User: What is the target, and where does the binder sit?

Model: The target is 3-hydroxyacyl-CoA dehydrogenase type-2. The site combines loops offering backbone hydrogen bonds with a leucine-rich, partly helical patch. All structures and binding outcomes here are computed by a prediction model, not measured.

User: Here are the target and the starting 64-residue minibinder.

Target: MAFLQKTVCLVTGGASGLGRATAQRLIRNGARVVIADLPKSDGDNAAKELGENSCYFSPTDVTSEADVRQAIQLANEKFGRLTAVVNCAGIGIAMRTVSKKGAHPLDQFEKILKVNAVGTFNVIRLAAEQMAANEPNDGGERGVIVNTASVAAYDGQIGQAAYSASKGAIVAMTLPIARDLAKTGIRVNTIAPGLFLTPLLLSLPEKARDELGQQVPFPSRLGDPSEFGHLVQSIIENPMMNGEVIRLDGALRMQP

Binder: RIYIVIFKGKLYFIDSKGNVELVEEDVDPEDYGLIPVDVDDDDDDPTDEEVLDFAEENGSLIFN

In silico complex, binder last:
Amino acid sequence: MAFLQKTVCLVTGGASGLGRATAQRLIRNGARVVIADLPKSDGDNAAKELGENSCYFSPTDVTSEADVRQAIQLANEKFGRLTAVVNCAGIGIAMRTVSKKGAHPLDQFEKILKVNAVGTFNVIRLAAEQMAANEPNDGGERGVIVNTASVAAYDGQIGQAAYSASKGAIVAMTLPIARDLAKTGIRVNTIAPGLFLTPLLLSLPEKARDELGQQVPFPSRLGDPSEFGHLVQSIIENPMMNGEVIRLDGALRMQP
Amino acid sequence: RIYIVIFKGKLYFIDSKGNVELVEEDVDPEDYGLIPVDVDDDDDDPTDEEVLDFAEENGSLIFN
């Protein structure tokens, strides 16, 4: 049974990795999806492979109000009013606070926060503005938003201060935004994934991936992006999920 | 400690024993959503010691 037949979803970072696997899962279960990703991404091809009648690509910088409004408008034009958002867009940097080359460049710290934290909030605020005008379902729900943090918000490693700060911001803002939007009938939750088989880790030899996977207590492997999408669907379908941050990590606690 | 790094346009894996393995040449960090760190125009291939030093100075590209 297609449980998501009434779902119209915007997936940021949807051209690859966790976002693409999520878009694929949602479409297979009846949803219509706009994937938002950078213009230079493989987004056009990704949308075609996901299903030309079920998916469109919107070139999007998540920090741009105009780009995000355009992505939301595309969903409205092709499918109808937006009912779900999955925020998977993000960037990373590995850099110590101080190294032999000096202090961490502040502009690079700011860039990570801008894309990951400000970009996530920008999508939330603009999507929620439109969802607030939706007709509620039988349970009073007008929309649902799922964000992506990281276990690095909790167990950040050496070189991850900027990344961890940006993902910690997503963790921290989840509950207040859920409370802000509760009377409007919009739910907000966040997944903090552990180590997943995204493009960088997939490029590694099998032996390297196995060694990384051994850090995961159970199931002693890297996560499959489809497992992330599985949890996203579960959150969309369960109205009692609200204001929560869920580690999806096989009990991993990352070493320094 | 295990490291994954991109140094001088090449992707390296450093295993738990400290062995350095070249995984891929001609890698652009932005293709993986990563901010480039210390882009040198030096054409010399790095030694294993230089790769390990870079990894220790910056940390590993293990995200999500």
């Amino acid at each position: 049974m297609a449980f998501l037949q009434k779902t119209v979803c915007l997936v940021t970072g949807g051209a690859s990795g966790l976002g693409r696997a999520t878009a694929q899962r949602l479409i297979r279960n009846g949803a219509r999806v706009v994937i938002a990703d950078l213009p230079k991404s493989d987004g056009d091809n990704a949308a075609k492979e996901l299903g030309e009648n079920s998916c469109y690509f919107s070139p999007t910088d998540v920090t741009s109000e105009a780009d995000v409004r355009q992505a939301i408008q595309l969903a409205n034009e092709k499918f109808g009013r937006l009912t779900a958002v999955v925020n998977c867009a993000g960037i990373g940097i590995a850099m110590r606070t101080v190294s032999k080359k000096g202090a961490h460049p502040l502009d690079q710290f700011e860039k990570i926060l801008k894309v990951n934290a400000v970009g996530t909030f920008n999508v939330i605020r603009l999507a929620a503005e439109q969802m607030a005008a939706n007709e509620p379902n039988d349970g009073g729900e007008r929309g649902v938003i799922v964000n992506t943090a990281s276990v690095a918000a909790y167990d950040g490693q050496i070189g991850q201060a900027a990344y961890s700060a940006s993902k910690g911001a997503i963790v921290a803002m989840t509950l207040p935004i859920a409370r802000d939007l509760a009377k409007t009938g919009i739910r907000v939750n966040t997944i903090a994934p552990g180590l997943f088989l995204t493009p960088l880790l997939l490029s590694l030899p099998e032996k390297a991936r196995d060694e990384l996977g051994q850090q995961v207590p159970f199931p002693s492997r890297l996560g499959d992006p489809s497992e992330f999408g599985h949890l996203v669907q579960s959150i969309i379908e369960n109205p009692m999920m609200n204001g929560e941050v869920i580690r999806l990590d096989g009990a991993l606690r990352m070493q320094p | 400690r295990i490291y994954i790094v991109i140094f001088k346009g090449k992707l390296y894996f450093i295993d738990s024993k400290g062995n350095v393995e070249l995984v891929e040449e001609d890698v652009d960090p932005e293709d993986y959503g990563l901010i480039p760190v210390d882009v040198d125009d030096d054409d010399d291939d790095p030694t294993d010691e230089e790769v390990l030093d870079f990894a220790e100075e910056n940390g590993s590209l293990i995200f999500n």

How do they meet?

Model: The binder's strands cover target L200 and L204, while its G33 and I35 pair with the backbone of target G92. Throughout, K40 and residues numbered 90 or above belong to the target, and all others to the binder.

User: What happens with V23A, G33P, L61Y and F63L?

Model: This candidate ranks far worse than the start, and the model cannot place it reliably. Proline lacks an amide hydrogen and restricts the backbone, so it may disrupt the loop's pairing with G92, though any of the edits could contribute.

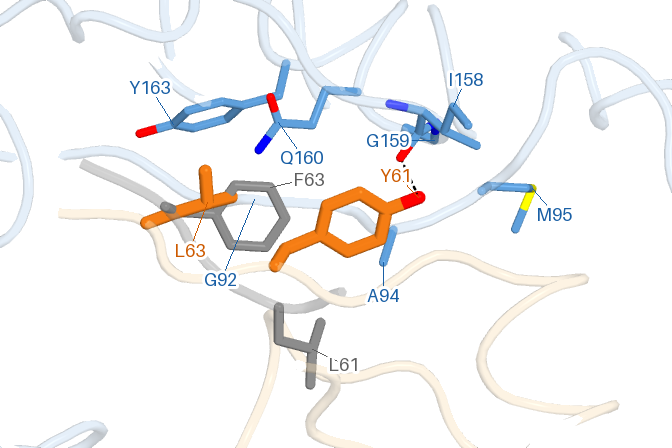
F63L and L61Y near target A94, Q160 and Y163, with old side chains gray, new ones orange and target residues blue. Throughout, dashed lines are the polar contacts of just the one model drawn; only those that persist from model to model count as bonds in the text.

User: What about I35V, E57D, F63N and N64I?

Model: Predicted binding is improved, and this becomes the best design so far. V35 keeps the backbone bond to G92, and helix residue D57 still bonds to K100's backbone. N63 trades aromatic packing for a hydrogen bond to Q160 and contact with M254, while I64 only grazes Y163. No single edit can take the credit.

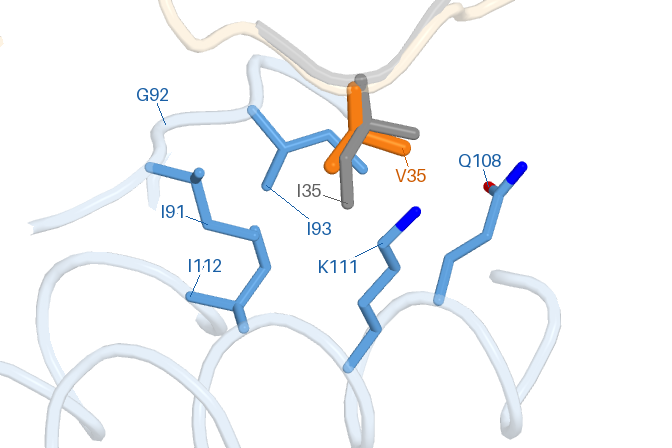
I35V beside target G92, I93, K111 and I112.

User: Building on that, L11K, F13E, L61K and I62V?

Model: The candidate is far less likely to bind, by the model, and has no dependable placement. Strand residues L11 and F13 normally cover L200, L204 and L212, where burying charges is probably costly.

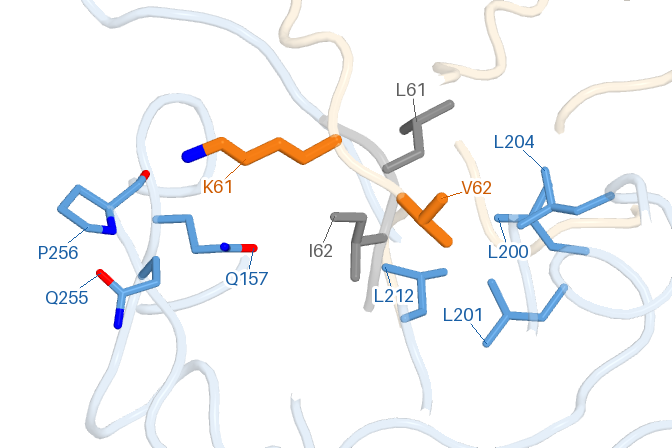
I62V and L61K near target L200, L201 and L212.

User: And R1L, L11V, D31Q and D57H?

Model: These are expected to reduce affinity. V11 still meets L200 and L1 reaches Q255, but H57 loses the hydrogen bond to K100 and the contact with S99. That target loop may favor an acidic partner.

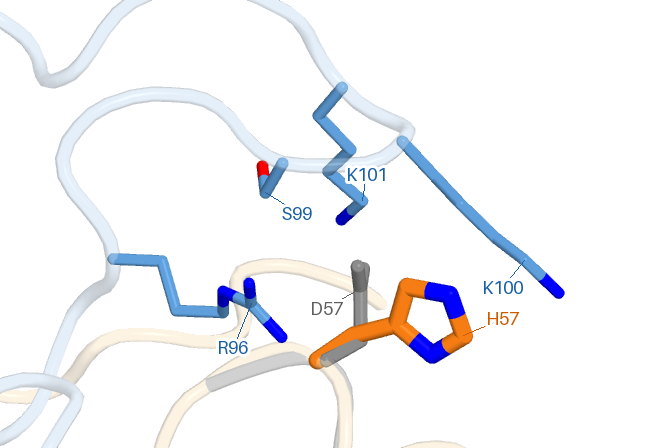
D57H beside target S99 and K100.

User: How do L11M, E30R, V35S and L61R fare?

Model: They rank far worse. R30 turns a salt bridge with K40 into a meeting of like charges. S35 keeps its backbone bond but leaves K111 and I112, and R61 largely leaves A94. Repulsion and lost packing are both plausible causes.

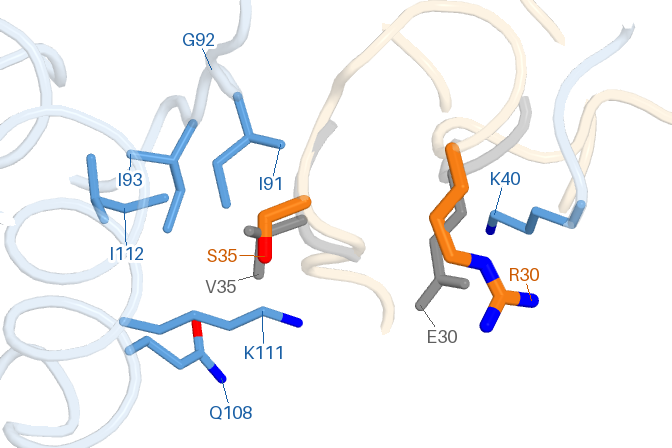
V35S and E30R near target K40, G92 and I93.

User: What do I4L, S16T, E24A and L34E do?

Model: Predicted binding is greatly reduced, with no trustworthy complex to explain why. Beforehand, I4 rests on L200 and L204, S16 bonds to E211, and L34 lies against G92, so several anchors are altered together.

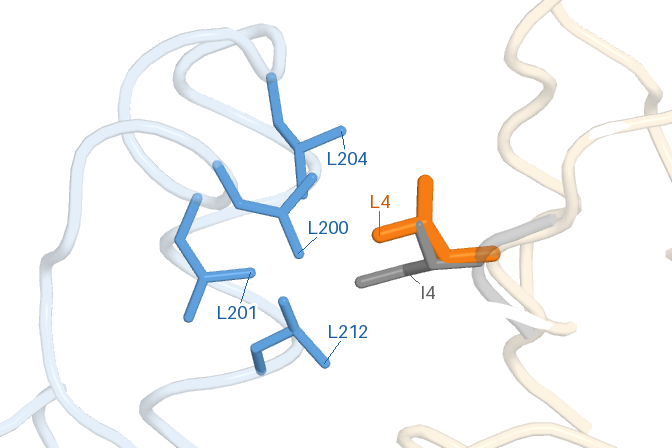
I4L near target L200 and L204.

User: And F13H, S16A, L34P and G59K?

Model: This candidate ranks far worse, and its placement is uncertain. Histidine may be too polar for F13's hydrophobic patch, and alanine lacks the hydroxyl that S16 offers E211.

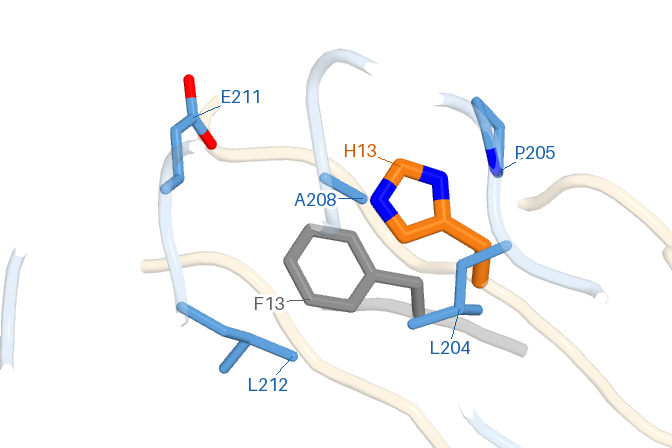
F13H near target L204, A208 and L212.

User: What about E30M, V37A, V39A and I62L?

Model: The model makes binding less likely. M30 gives up the K40 salt bridge, the shorter A37 scarcely reaches M95, and L62 exchanges L195 for M254. The binder's loops seem less well anchored.

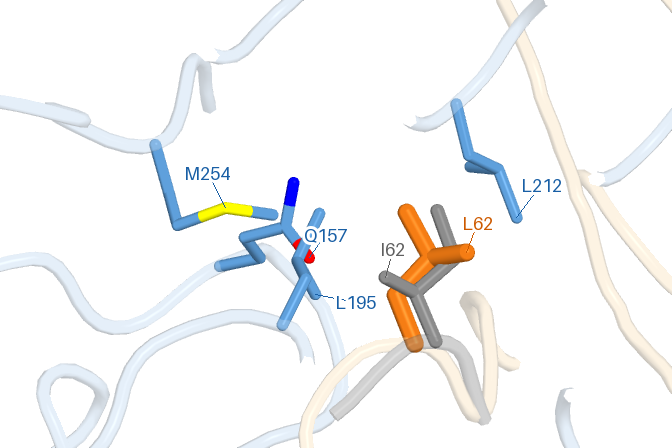
I62L among target L195, L212 and M254.

User: How about R1E, E21D, E30M and D57V?

Model: They are expected to reduce affinity sharply. Positions 1 and 21 hardly touch the target to begin with, so the likelier causes are the missing K40 salt bridge and valine's inability to replace D57's hydrogen bond to K100.

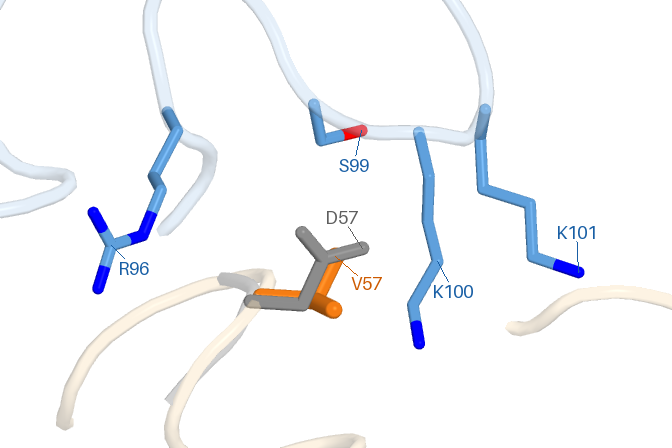
D57V beside target S99 and K100.

User: What follows from R1Y, S16G, D38E and G59K?

Model: The candidate ranks far worse. G16 loses both hydrogen bonds to E211, and K59 brings a positive charge near R96. A new salt bridge from E56 to K100 apparently cannot compensate.

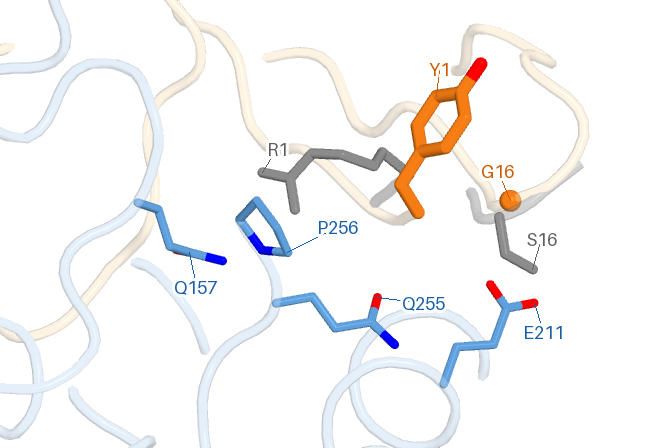
R1Y and S16G with target Q157, E211 and P256.

User: And I2P, I4V, Y32F and I62A?

Model: These are expected to enhance affinity, and all carry forward into the best design so far. Loop residue P2 keeps E211 and L212 and adds Q215, while F32 covers P199 and L200 without tyrosine's hydroxyl. V4 and A62 touch less, but F13 gains E211 and L61 gains L200. Smaller side chains may let their neighbors settle closer.

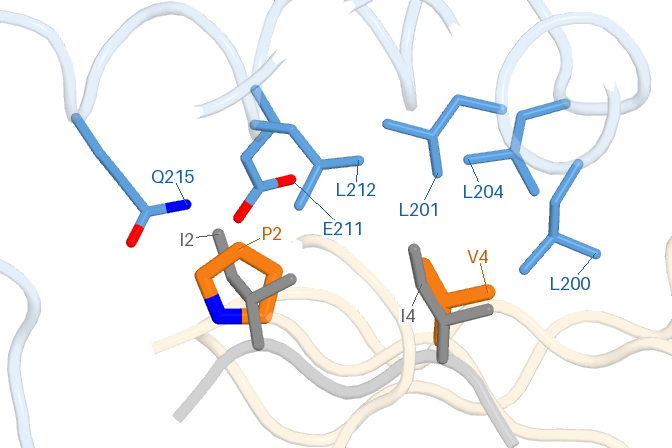
I4V and I2P near target L200, E211, L212 and Q215.

User: From there, S16V, E30R, L61A and N63Y?

Model: Predicted binding is reduced. Y63 packs broadly and hydrogen-bonds to Q215, but the K40 salt bridge, the side-chain bond to E211 and L61's packing all go. Those losses may outweigh the ring's new contacts.

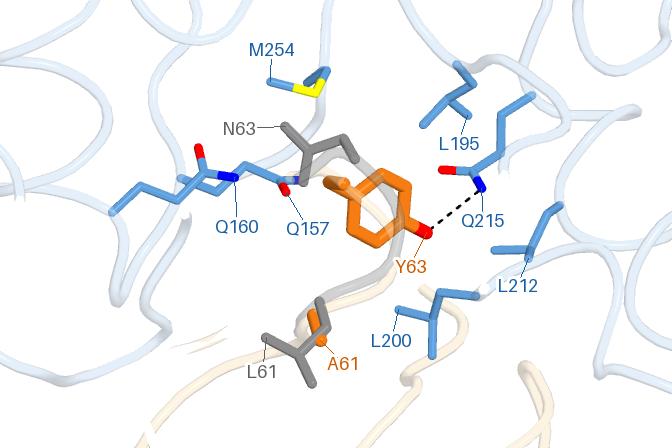
N63Y and L61A near target Q160, L200 and Q215.

User: What about E21P, F32Q, L34V and N63V?

Model: Binding is far less likely, by the model. Q32 bonds to L200's backbone but leaves P199, V34 draws away from G92, and V63 swaps the Q160 hydrogen bond for packing against L195 and L201. Reversing polarity at 32 and 63 may suit neither spot.

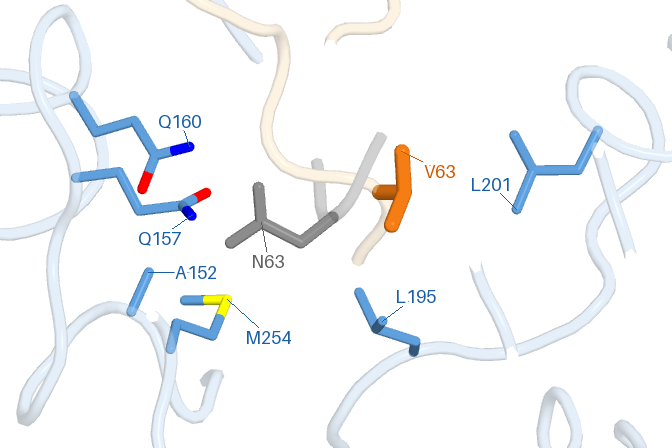
N63V near target Q160, L195 and L201.

User: How do L34I, D38P, D42N and D48P compare?

Model: Predicted binding is essentially unchanged, so they are not kept. I34 preserves the contact with G92, and the other positions lie at or beyond the interface's edge, which probably explains the tolerance.

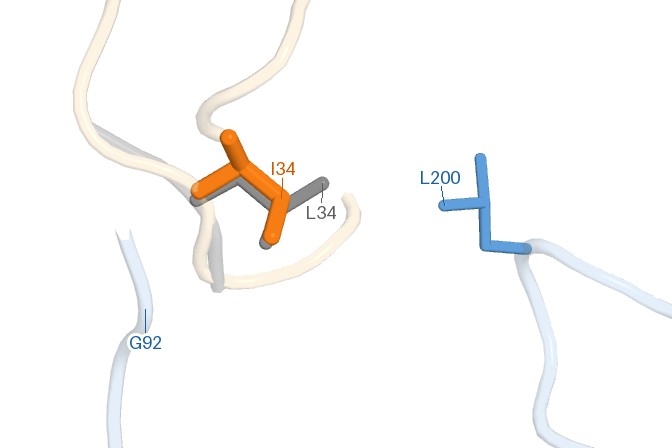
L34I near target G92 and L200.

User: And S16K, V23Y, V35Y and N58V?

Model: This candidate ranks worse. The backbone bonds to E211, G92 and M95 survive, and K16 trades serine's side-chain bond to E211 for one to Q214. Packing even grows, so the contacts do not clearly explain the result.

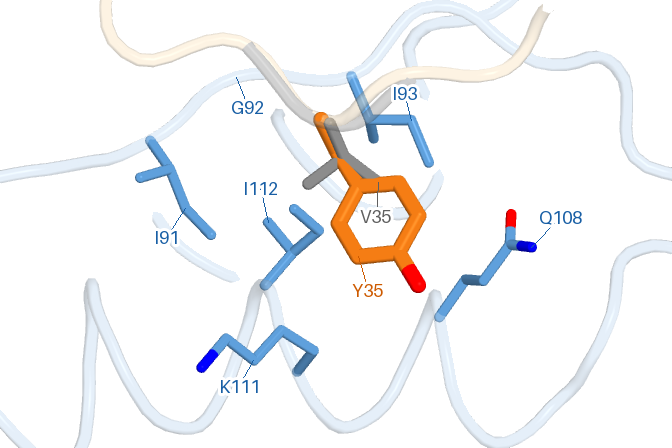
V35Y beside target I93, Q108 and K111.

User: What happens with P2V, V23I, F32L and D57G?

Model: Predicted binding is much reduced. I23 keeps its contacts, but V2 loses Q215, L32 loses P199, and G57 has no side chain to hold K100. N63's bond to Q160 also disappears, so the damage may be cumulative.

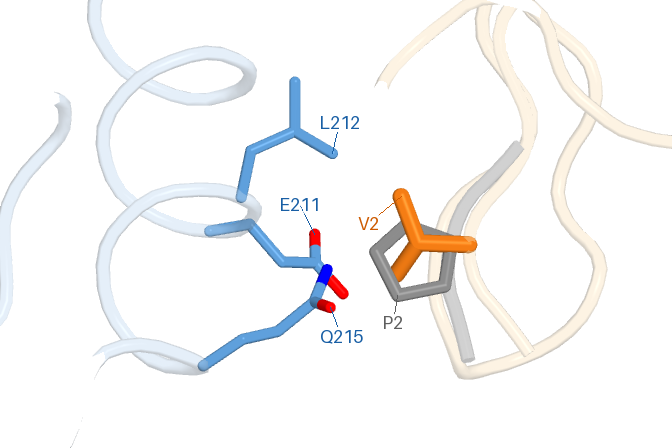
P2V beside target E211, L212 and Q215.

User: And R1Y, V37T, D38W and I64M?

Model: The candidate ranks about the same and is not adopted. M64 extends its packing to I93, A94 and Q160, and T37 adds a backbone bond to K101, while Y1 loses a bond to P256. Gains and losses may cancel.

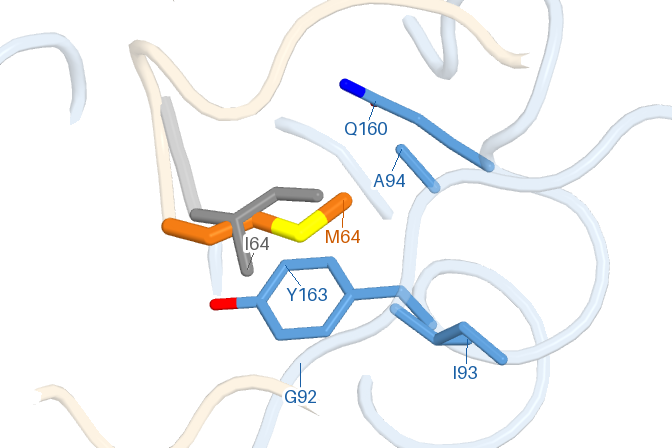
I64M among target G92, I93, Q160 and Y163.

User: Which design is best overall?

Model: The one combining I2P, I4V, Y32F, I35V, E57D, I62A, F63N and N64I. It ranks better than the start, with a confidently predicted interface.

Final sequence: RPYVVIFKGKLYFIDSKGNVELVEEDVDPEDFGLVPVDVDDDDDDPTDEEVLDFAEDNGSLANI

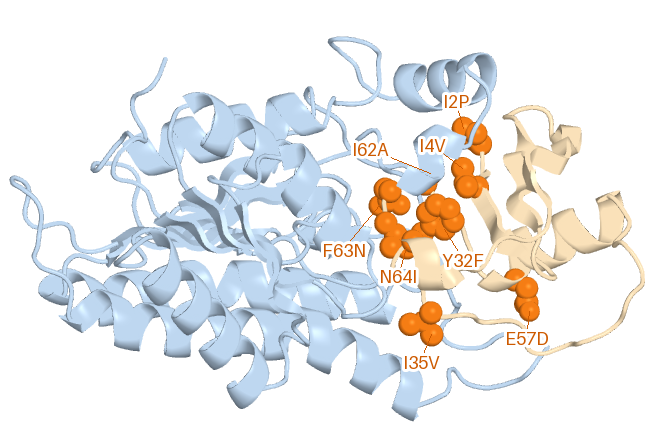
The final complex, with the target pale blue, the binder pale orange and side chains that differ from the start as orange spheres.

User: What does this target want from a binder?

Model: The edits come in groups, so single-position preferences are inferences. The predictions favor hydrophobic side chains at binder positions 2, 4, 11, 13, 23 and 61 over the target's L200–L212 surface, and an aromatic ring at 32 against P199. They also favor backbone pairing from G33 and a compact V35 to G92, and from N58 to M95.

Around that core, they favor specific polar partners: glutamate at 30 for K40, serine at 16 for E211, an acidic residue at 57 for K100, and perhaps asparagine at 63 for Q160. They disfavor charges on the hydrophobic patch, positive residues at 30 or 59, and proline at 33 or 34. Bulkier side chains that add contacts do not by that fact improve predicted binding.